Student: The target is ribosome hibernation promoting factor from Burkholderiales.

Target sequence: MNLKISGHHLELTPSLREFVVNKLERVLRHFDQLIGAEVILSVDKTKEKTGRQIASITVYLKGKEIFVEKCDENMYAAIDKLIDMLDRKVMQYKDKVQDHGREALKHQQPPEAEPLQ

Starting nanobody: EVQLQASGGGLVQAGGSLRLSCAASGRTFSNYIMAWFRQAPGKEREFVTAISSTGGHTSYTDSVKGRFTISRDNAKNTVYLEMNSLKPEDTAVYYCATDEDVIVRRGAEESDFEYWGQGTQVTVSS

The predicted pose of the binder on its target:
């Protein structure tokens, strides 16, 4: 799988890179039709302390591209938040594959069109 | 739980404009992406546009770029869709939808969104 990791305004140490690779490869392999992913780890000192460590990912799937960004005061915690969100999306997409012939009653037709004012 | 109410639809001449609103009620909306979908008669519901929880990231389907603008007012828990230069092909029921703050930059689908509002009819006459 094509996983690219970059650091912006921080040193991307071998142990930080290994943490990211190990955590993300476990999650990303569950996406059907995964093409690759690009992770950016950054520090923005203009933000509050609790939001200065930023982890973002772009996930490239066949016909789909998703983006997630999470912040924390601790980079490992920001990455963990990112993983949690990706886990949720994996579950959502697996449910979609299993239930593609079934439409959820998540929407209703309006009784009438609203008039122009 | 989140409830969504879309409004602002109606009948308009080609080249005209409409502004749709989607008001959310329930818990805080600050962590949710908002989107508009539309469904023409006999067709599948299709993605139109989405906006991130802060408004910092937007996406649009190609057929509406430059004509439609999504915006949000988090103080009012409301999302807006400004539709300009309307075409008969824009005729559809427009639905608002929401999900956790993950931006689908390309290939957004109905199944990417967990909560849906009732639709509002937009009819564009030639």
């Amino acid at each position: 799988m094509n996983l690219k990791i970059s650091g912006h305004h921080l040193e991307l140490t071998p142990s930080l890179r290994e943490f990211v690779v190990n955590k993300l490869e476990r999650v990303l392999r569950h996406f059907d039709q995964l093409i690759g992913a690009e992770v950016i780890l950054s520090v923005d000192k203009t933000k509050e302390k609790t939001g200065r460590q930023i982890a973002s990912i772009t996930v490239y799937l066949k016909g789909k591209e998703i983006f997630v960004e999470k912040c924390d005061e601790n980079m490992y915690a920001a990455i963990d938040k990112l993983i949690d969100m990706l886990d949720r999306k994996v579950m959502q997409y697996k449910d979609k594959v299993q239930d593609h012939g079934r439409e959820a009653l998540k929407h209703q037709q309006p009784p009438e069109a609203e008039p122009l004012q | 739980e989140v409830q969504l109410q879309a409004s602002g639809g109606g009948l308009v001449q080609a080249g005209g404009s409409l502004r749709l609103s989607c008001a959310a009620s329930g818990r805080t909306f600050s962590n949710y992406i908002m989107a508009w979908f539309r469904q023409a008669p006999g067709k599948e519901r299709e993605f139109v546009t989405a906006i991130s929880s802060t408004g910092g990231h937007t996406s649009y389907t190609d057929s509406v770029k430059g004509r439609f603008t999504i915006s949000r007012d988090n103080a009012k828990n409301t999302v807006y869709l400004e539709m300009n230069s309307l075409k008969p092909e824009d005729t559809a029921v427009y639905y608002c939808a929401t999900d956790e703050d993950v931006i689908v930059r390309r290939g957004a689908e109905e199944s990417d969104f967990e909560y849906w509002g009732q639709g509002t009819q937009v009819t564009v006459s030639s």

Tutor: All structures here are modeled, so every effect on binding is a prediction rather than a measurement.

Student: The first mutant changes the binder's glutamate 100 to aspartate, arginine 106 to isoleucine and glycine 107 to serine. What happens?

Tutor: All lie in the CDR3 loop. Glu100 rests against target Met85 and forms a salt bridge with target Arg88, Arg106 shares a backbone hydrogen bond with target Glu65, and Gly107 grazes target Gly63 and Lys64. The mutant is predicted to bind more weakly. It cannot be placed reliably, so no single replacement can be blamed.

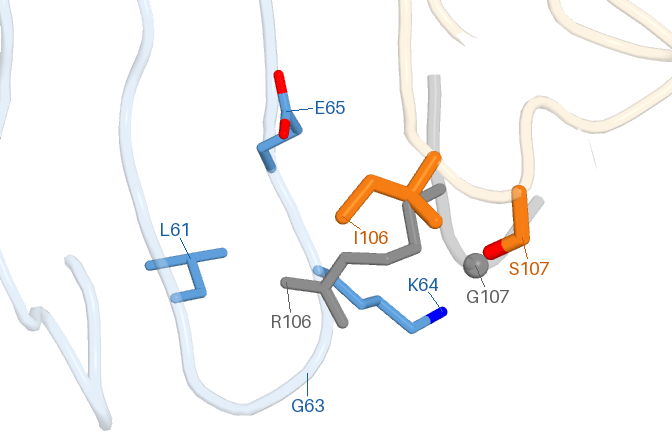
Arginine 106 to isoleucine and glycine 107 to serine, with old side chains gray, new ones orange, and target residues including Lys64 and Glu65 blue. These views use one predicted model apiece and draw its polar contacts as dashes; the discussion ignores those that don't recur across predictions.

Student: What about isoleucine 33 to threonine?

Tutor: Ile33, in CDR1, makes no lasting target contact. The replacement is favored by the calculation and enters the parent sequence. The binder shifts, but Thr33 makes no lasting contact either, leaving the gain unexplained.

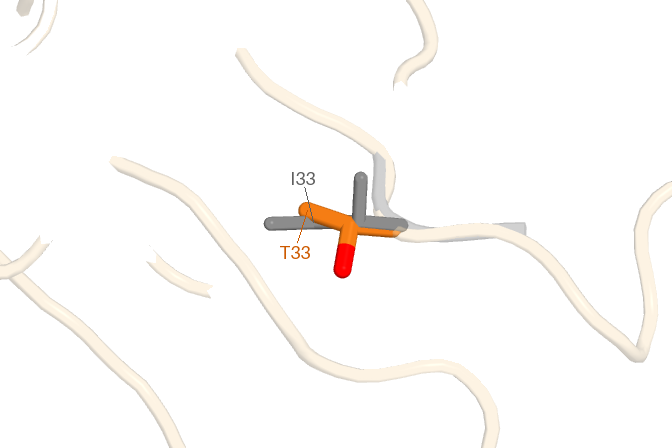
Isoleucine 33 to threonine, with the old binder overlaid on the new pose and no target residue nearby.

Student: And arginine 106 to serine?

Tutor: Arg106 now holds target Glu65 by both a backbone bond and a salt bridge. Serine is predicted to be harmful. Only the backbone bond survives, suggesting that the positive charge matters.

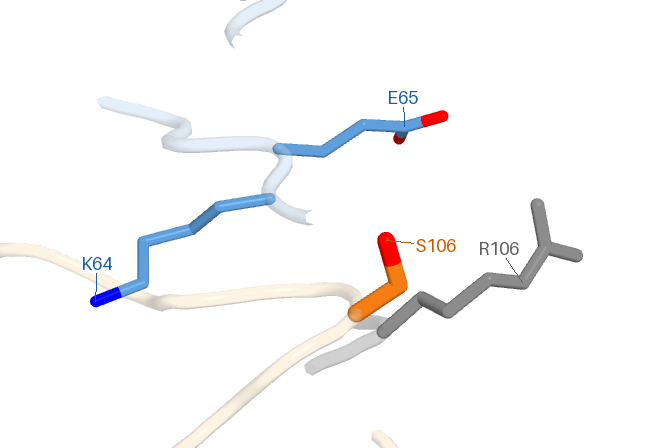
Arginine 106 to serine, overlaid beside target Lys64 and Glu65.

Student: How does histidine 57 to asparagine fare?

Tutor: His57, in CDR2, touches target Phe67 and hydrogen-bonds to target Glu69. This mutant is inferior by the score. Asn57 still meets Phe67 but loses Glu69, perhaps because it is shorter.

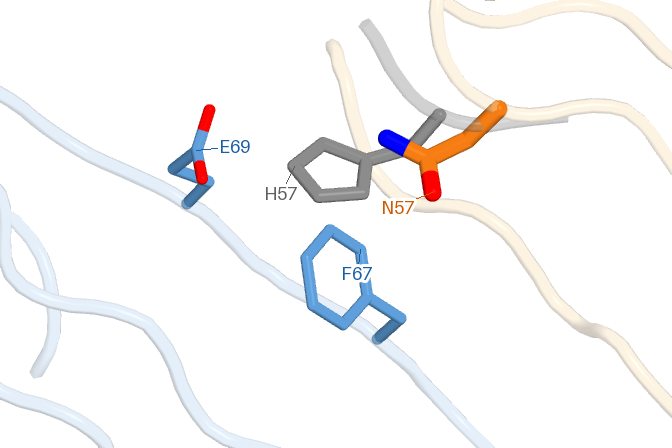
Histidine 57 to asparagine, beside target Phe67 and Glu69.

Student: Suppose histidine 57 to asparagine comes with isoleucine 103 to tryptophan and glutamate 109 to alanine.

Tutor: His57 has those same partners. In CDR3, Ile103 lies against target Phe67 and bonds to its backbone, while Glu109 pairs with target Lys64 and Lys96. The combination is predicted to bind more tightly and becomes the parent sequence.

Trp103 keeps the backbone bond, Asn57 has no lasting contact, and Ala109 only brushes Lys64. However, the binder shifts: its Asp99 bonds to target Gln92, and its Asp101 reaches target Lys70 and Met85. This new seating may outweigh the lost contacts.

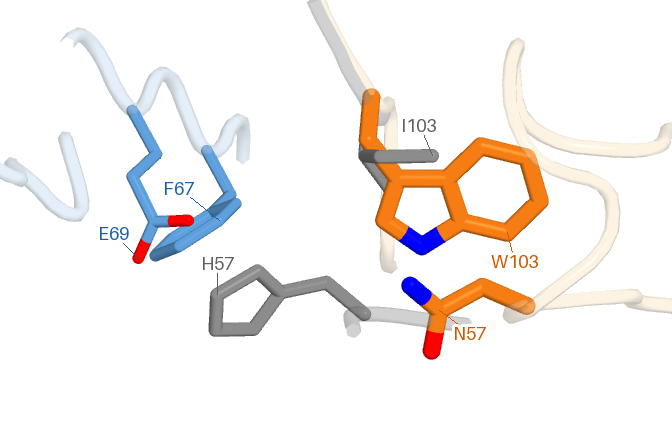
Isoleucine 103 to tryptophan and histidine 57 to asparagine, near target Phe67 and Glu69.

Student: What does arginine 105 to histidine do?

Tutor: Arg105 lies across target Glu65 and Phe67, hydrogen-bonds to target Thr58, and makes a backbone bond and salt bridge with Glu65. The replacement is predicted to be damaging. The pose moves, and the Thr58 bond and salt bridge disappear, probably because histidine is shorter and mostly uncharged.

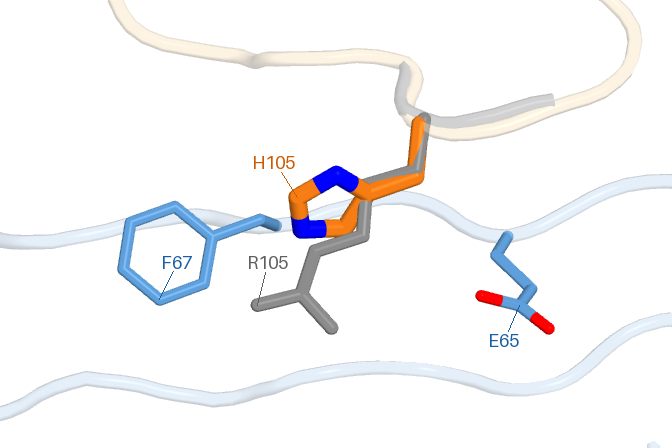
Arginine 105 to histidine, overlaid beside target Glu65 and Phe67.

Student: And changing tryptophan 103 to isoleucine alone?

Tutor: Trp103 pairs backbones with target Phe67. The reversal is disfavored by the calculation. That bond remains, but the binder shifts, its Asp99 losing target Gln92 and its Asp101 losing target Met85. In this background, the large ring may help position the loop.

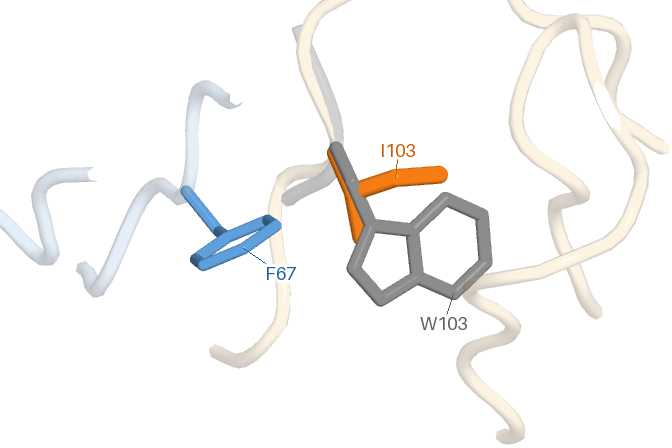
Tryptophan 103 to isoleucine, beside target Phe67.

Student: What about arginine 106 to serine with alanine 109 to aspartate?

Tutor: Arg106 touches target Gly63 and bonds to the backbone of target Glu65, while Ala109 grazes target Lys64. The pair is predicted to be tolerated, with no clear gain, so the parent sequence stays. Ser106 keeps the backbone bond, and Asp109 forms a salt bridge with Lys64, possibly offsetting the loss of arginine.

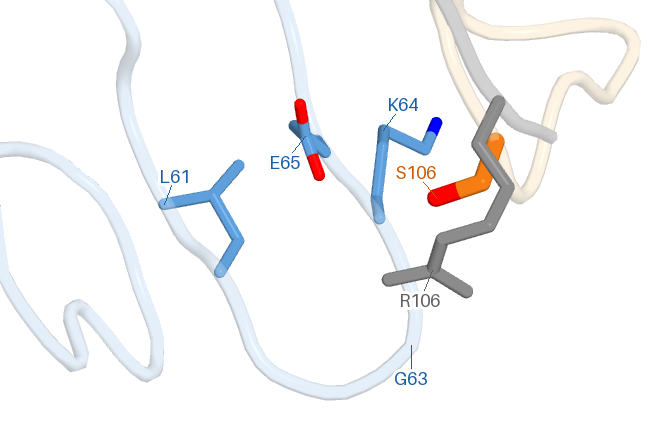
Arginine 106 to serine, near target Gly63, Lys64 and Glu65.

Student: And alanine 108 to valine with alanine 109 to aspartate?

Tutor: Ala108 has no regular partner, and Ala109 just reaches target Lys64. This mutant is superior by the score, and both replacements join the parent sequence. Val108 only skims Lys64, while Asp109 makes a salt bridge to it. Charge pairing is a plausible reason, though neither replacement is tested alone.

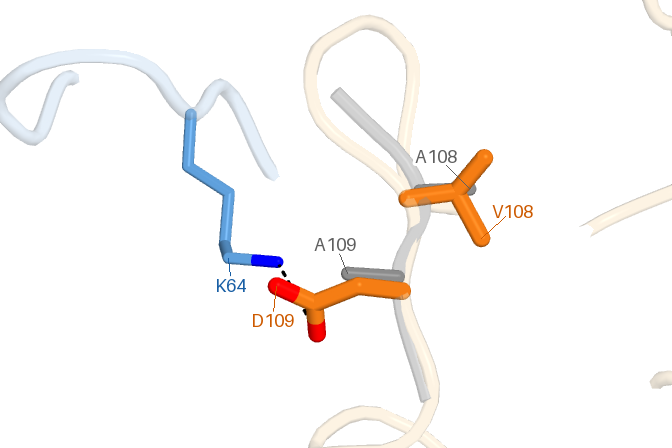
Alanine 109 to aspartate and alanine 108 to valine, beside target Lys64.

Student: Consider asparagine 31 to aspartate, tryptophan 103 to isoleucine and arginine 106 to serine.

Tutor: Asn31, in CDR1, has no lasting contact. Trp103 now rests on target Phe67 as well as bonding to it, and Arg106 again has its salt bridge with target Glu65. The mutant is predicted to bind much more weakly. Asp31 finds no partner and Ile103 keeps Phe67, but the salt bridge goes, and binder Ser111 and Asp112 stop pressing against target Tyr93. These losses may contribute.

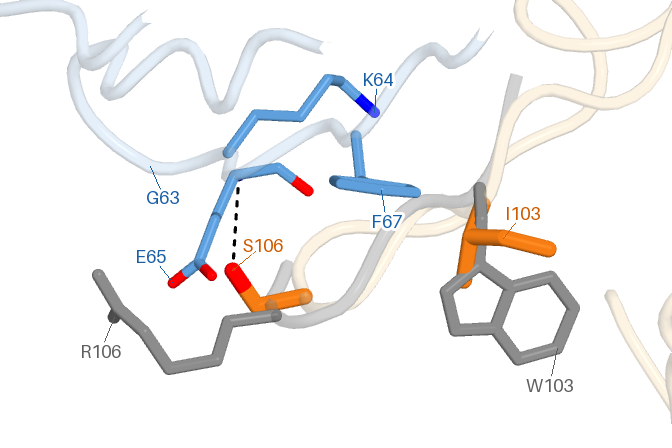
Arginine 106 to serine and tryptophan 103 to isoleucine, near target Glu65 and Phe67.

Student: What of valine 104 to leucine, valine 108 to threonine and serine 111 to glycine?

Tutor: Val104 sits against target Ile66, and Val108 brushes target Lys64. Ser111 touches target Tyr93 and Lys96, with a backbone bond to target Gln92. The calculation strongly disfavors this mutant. Leu104 adds contact with Lys64, but Thr108 disengages and Gly111 hardly reaches the helix. Flexible glycine might loosen the loop, although the three effects cannot be separated.

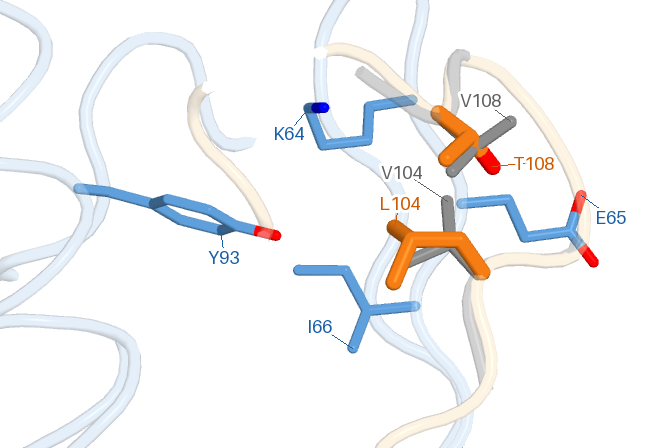
Valine 104 to leucine and valine 108 to threonine, near target Lys64, Ile66 and Tyr93.

Student: How about just tryptophan 103 to isoleucine and arginine 106 to serine?

Tutor: They engage target Phe67 and Glu65, respectively. Replacing both is predicted to be very harmful, even with binder Asn31 intact. The backbone bonds persist, but serine loses the packing and salt bridge with Glu65. Each replacement is unfavorable alone in an earlier parent sequence, so their costs may add.

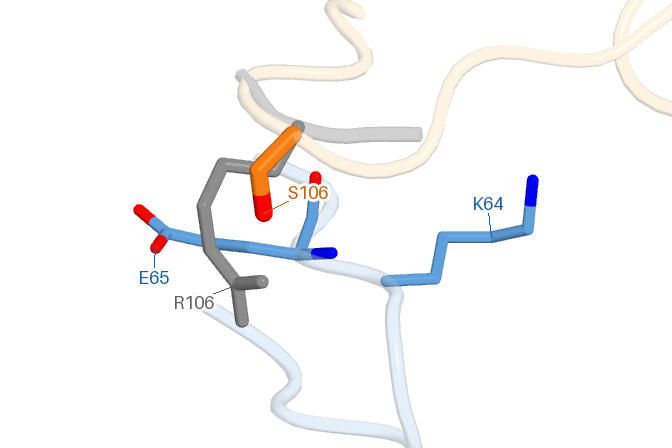
Arginine 106 to serine, beside target Lys64 and Glu65.

Student: And aspartate 99 to glycine with tryptophan 103 to isoleucine?

Tutor: Asp99 forms salt bridges with target Arg88 and Lys89, and Trp103 lies on target Phe67. The pair is predicted to be harmless but no better, leaving the parent sequence unchanged. Gly99 loses both bridges, while Ile103 keeps Phe67. A shifted pose brings binder Asn57 to target Phe67 and Glu69, which may compensate.

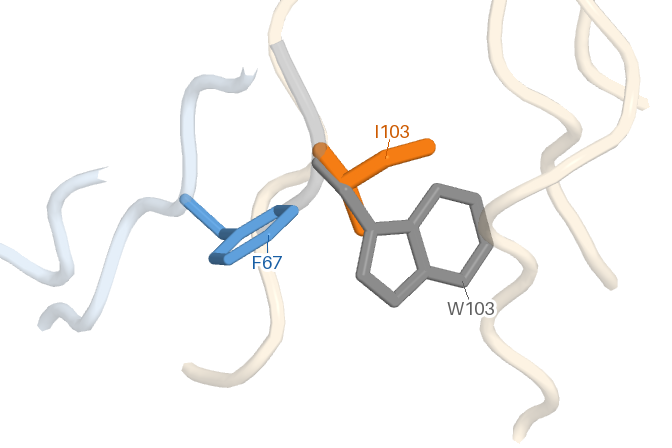
Tryptophan 103 to isoleucine, next to target Phe67.

Student: What happens with glycine 107 to proline and valine 108 to leucine?

Tutor: Gly107 makes a backbone hydrogen bond to target Lys64, which Val108 lightly touches. This mutant is far inferior by the score. No trustworthy pose emerges, so contacts offer no explanation, though proline may forbid a backbone shape that glycine allows.

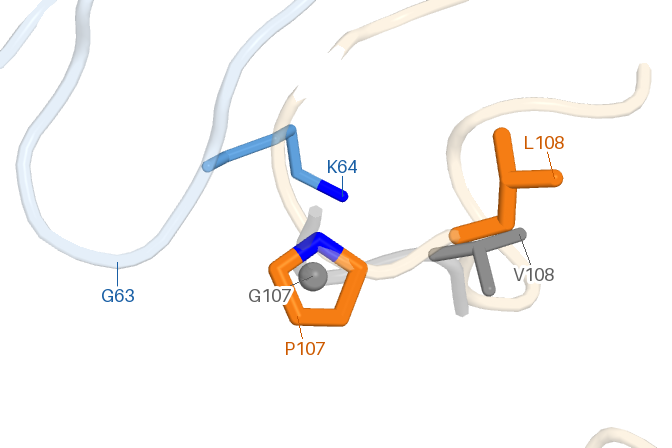
Glycine 107 to proline and valine 108 to leucine, laid onto the earlier pose near target Gly63 and Lys64.

Student: And aspartate 101 to glutamate with phenylalanine 113 to alanine?

Tutor: Asp101 now only grazes target Val68 and Glu69, as Phe113 does target Gln92. The pair is predicted to be severely damaging. Yet Glu101 gains a salt bridge with target Lys70, and Ala113 a backbone bond to Gln92, while binder Trp103 stops resting on target Phe67. These contacts explain little; perhaps phenylalanine supports the loop from within.

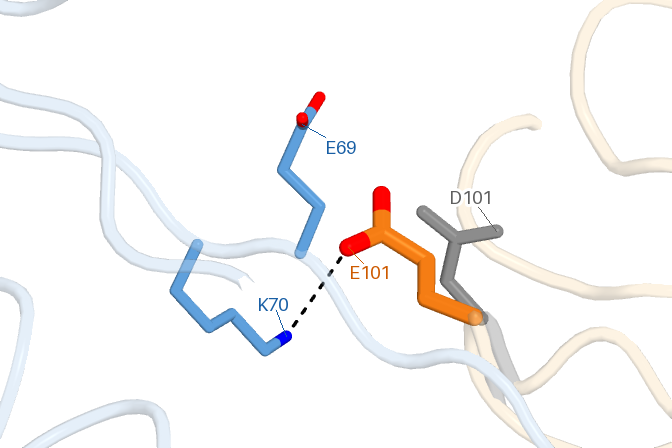
Aspartate 101 to glutamate, beside target Glu69 and Lys70.

Student: Which design is best overall?

Tutor: The one carrying Thr33, Asn57, Trp103, Val108 and Asp109. It is predicted to bind far more tightly than the start, with moderate confidence in its interface.

Final sequence: EVQLQASGGGLVQAGGSLRLSCAASGRTFSNYTMAWFRQAPGKEREFVTAISSTGGNTSYTDSVKGRFTISRDNAKNTVYLEMNSLKPEDTAVYYCATDEDVWVRRGVDESDFEYWGQGTQVTVSS

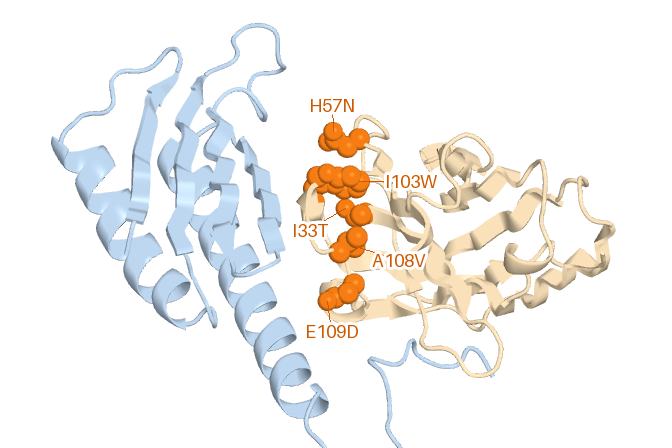
The final complex, with the target pale blue, the binder pale orange and side chains that differ from the start as orange spheres.

Student: So what does this target want from a binder?

Tutor: The predictions favor a CDR3 whose backbone pairs with the target strand at Glu65 and Phe67. Along it, they favor hydrophobic binder residues: Val102 against target Val68 and Met85, Trp103 against Phe67, and Val104 against target Ile66. Long, positive Arg105 and Arg106 on the binder suit Glu65. Acidic binder residues match the target's positive ones, Glu100 facing Arg88, and Asp109 and Asp112 facing Lys64, while binder Ser111 rests on the helix.

The predictions argue against shortening either arginine or shrinking Trp103, although accompanying replacements can mask the cost at 103 and 106. Proline at binder position 107, glycine at 111 and alanine at 113 also call for caution, though each appears only alongside other replacements.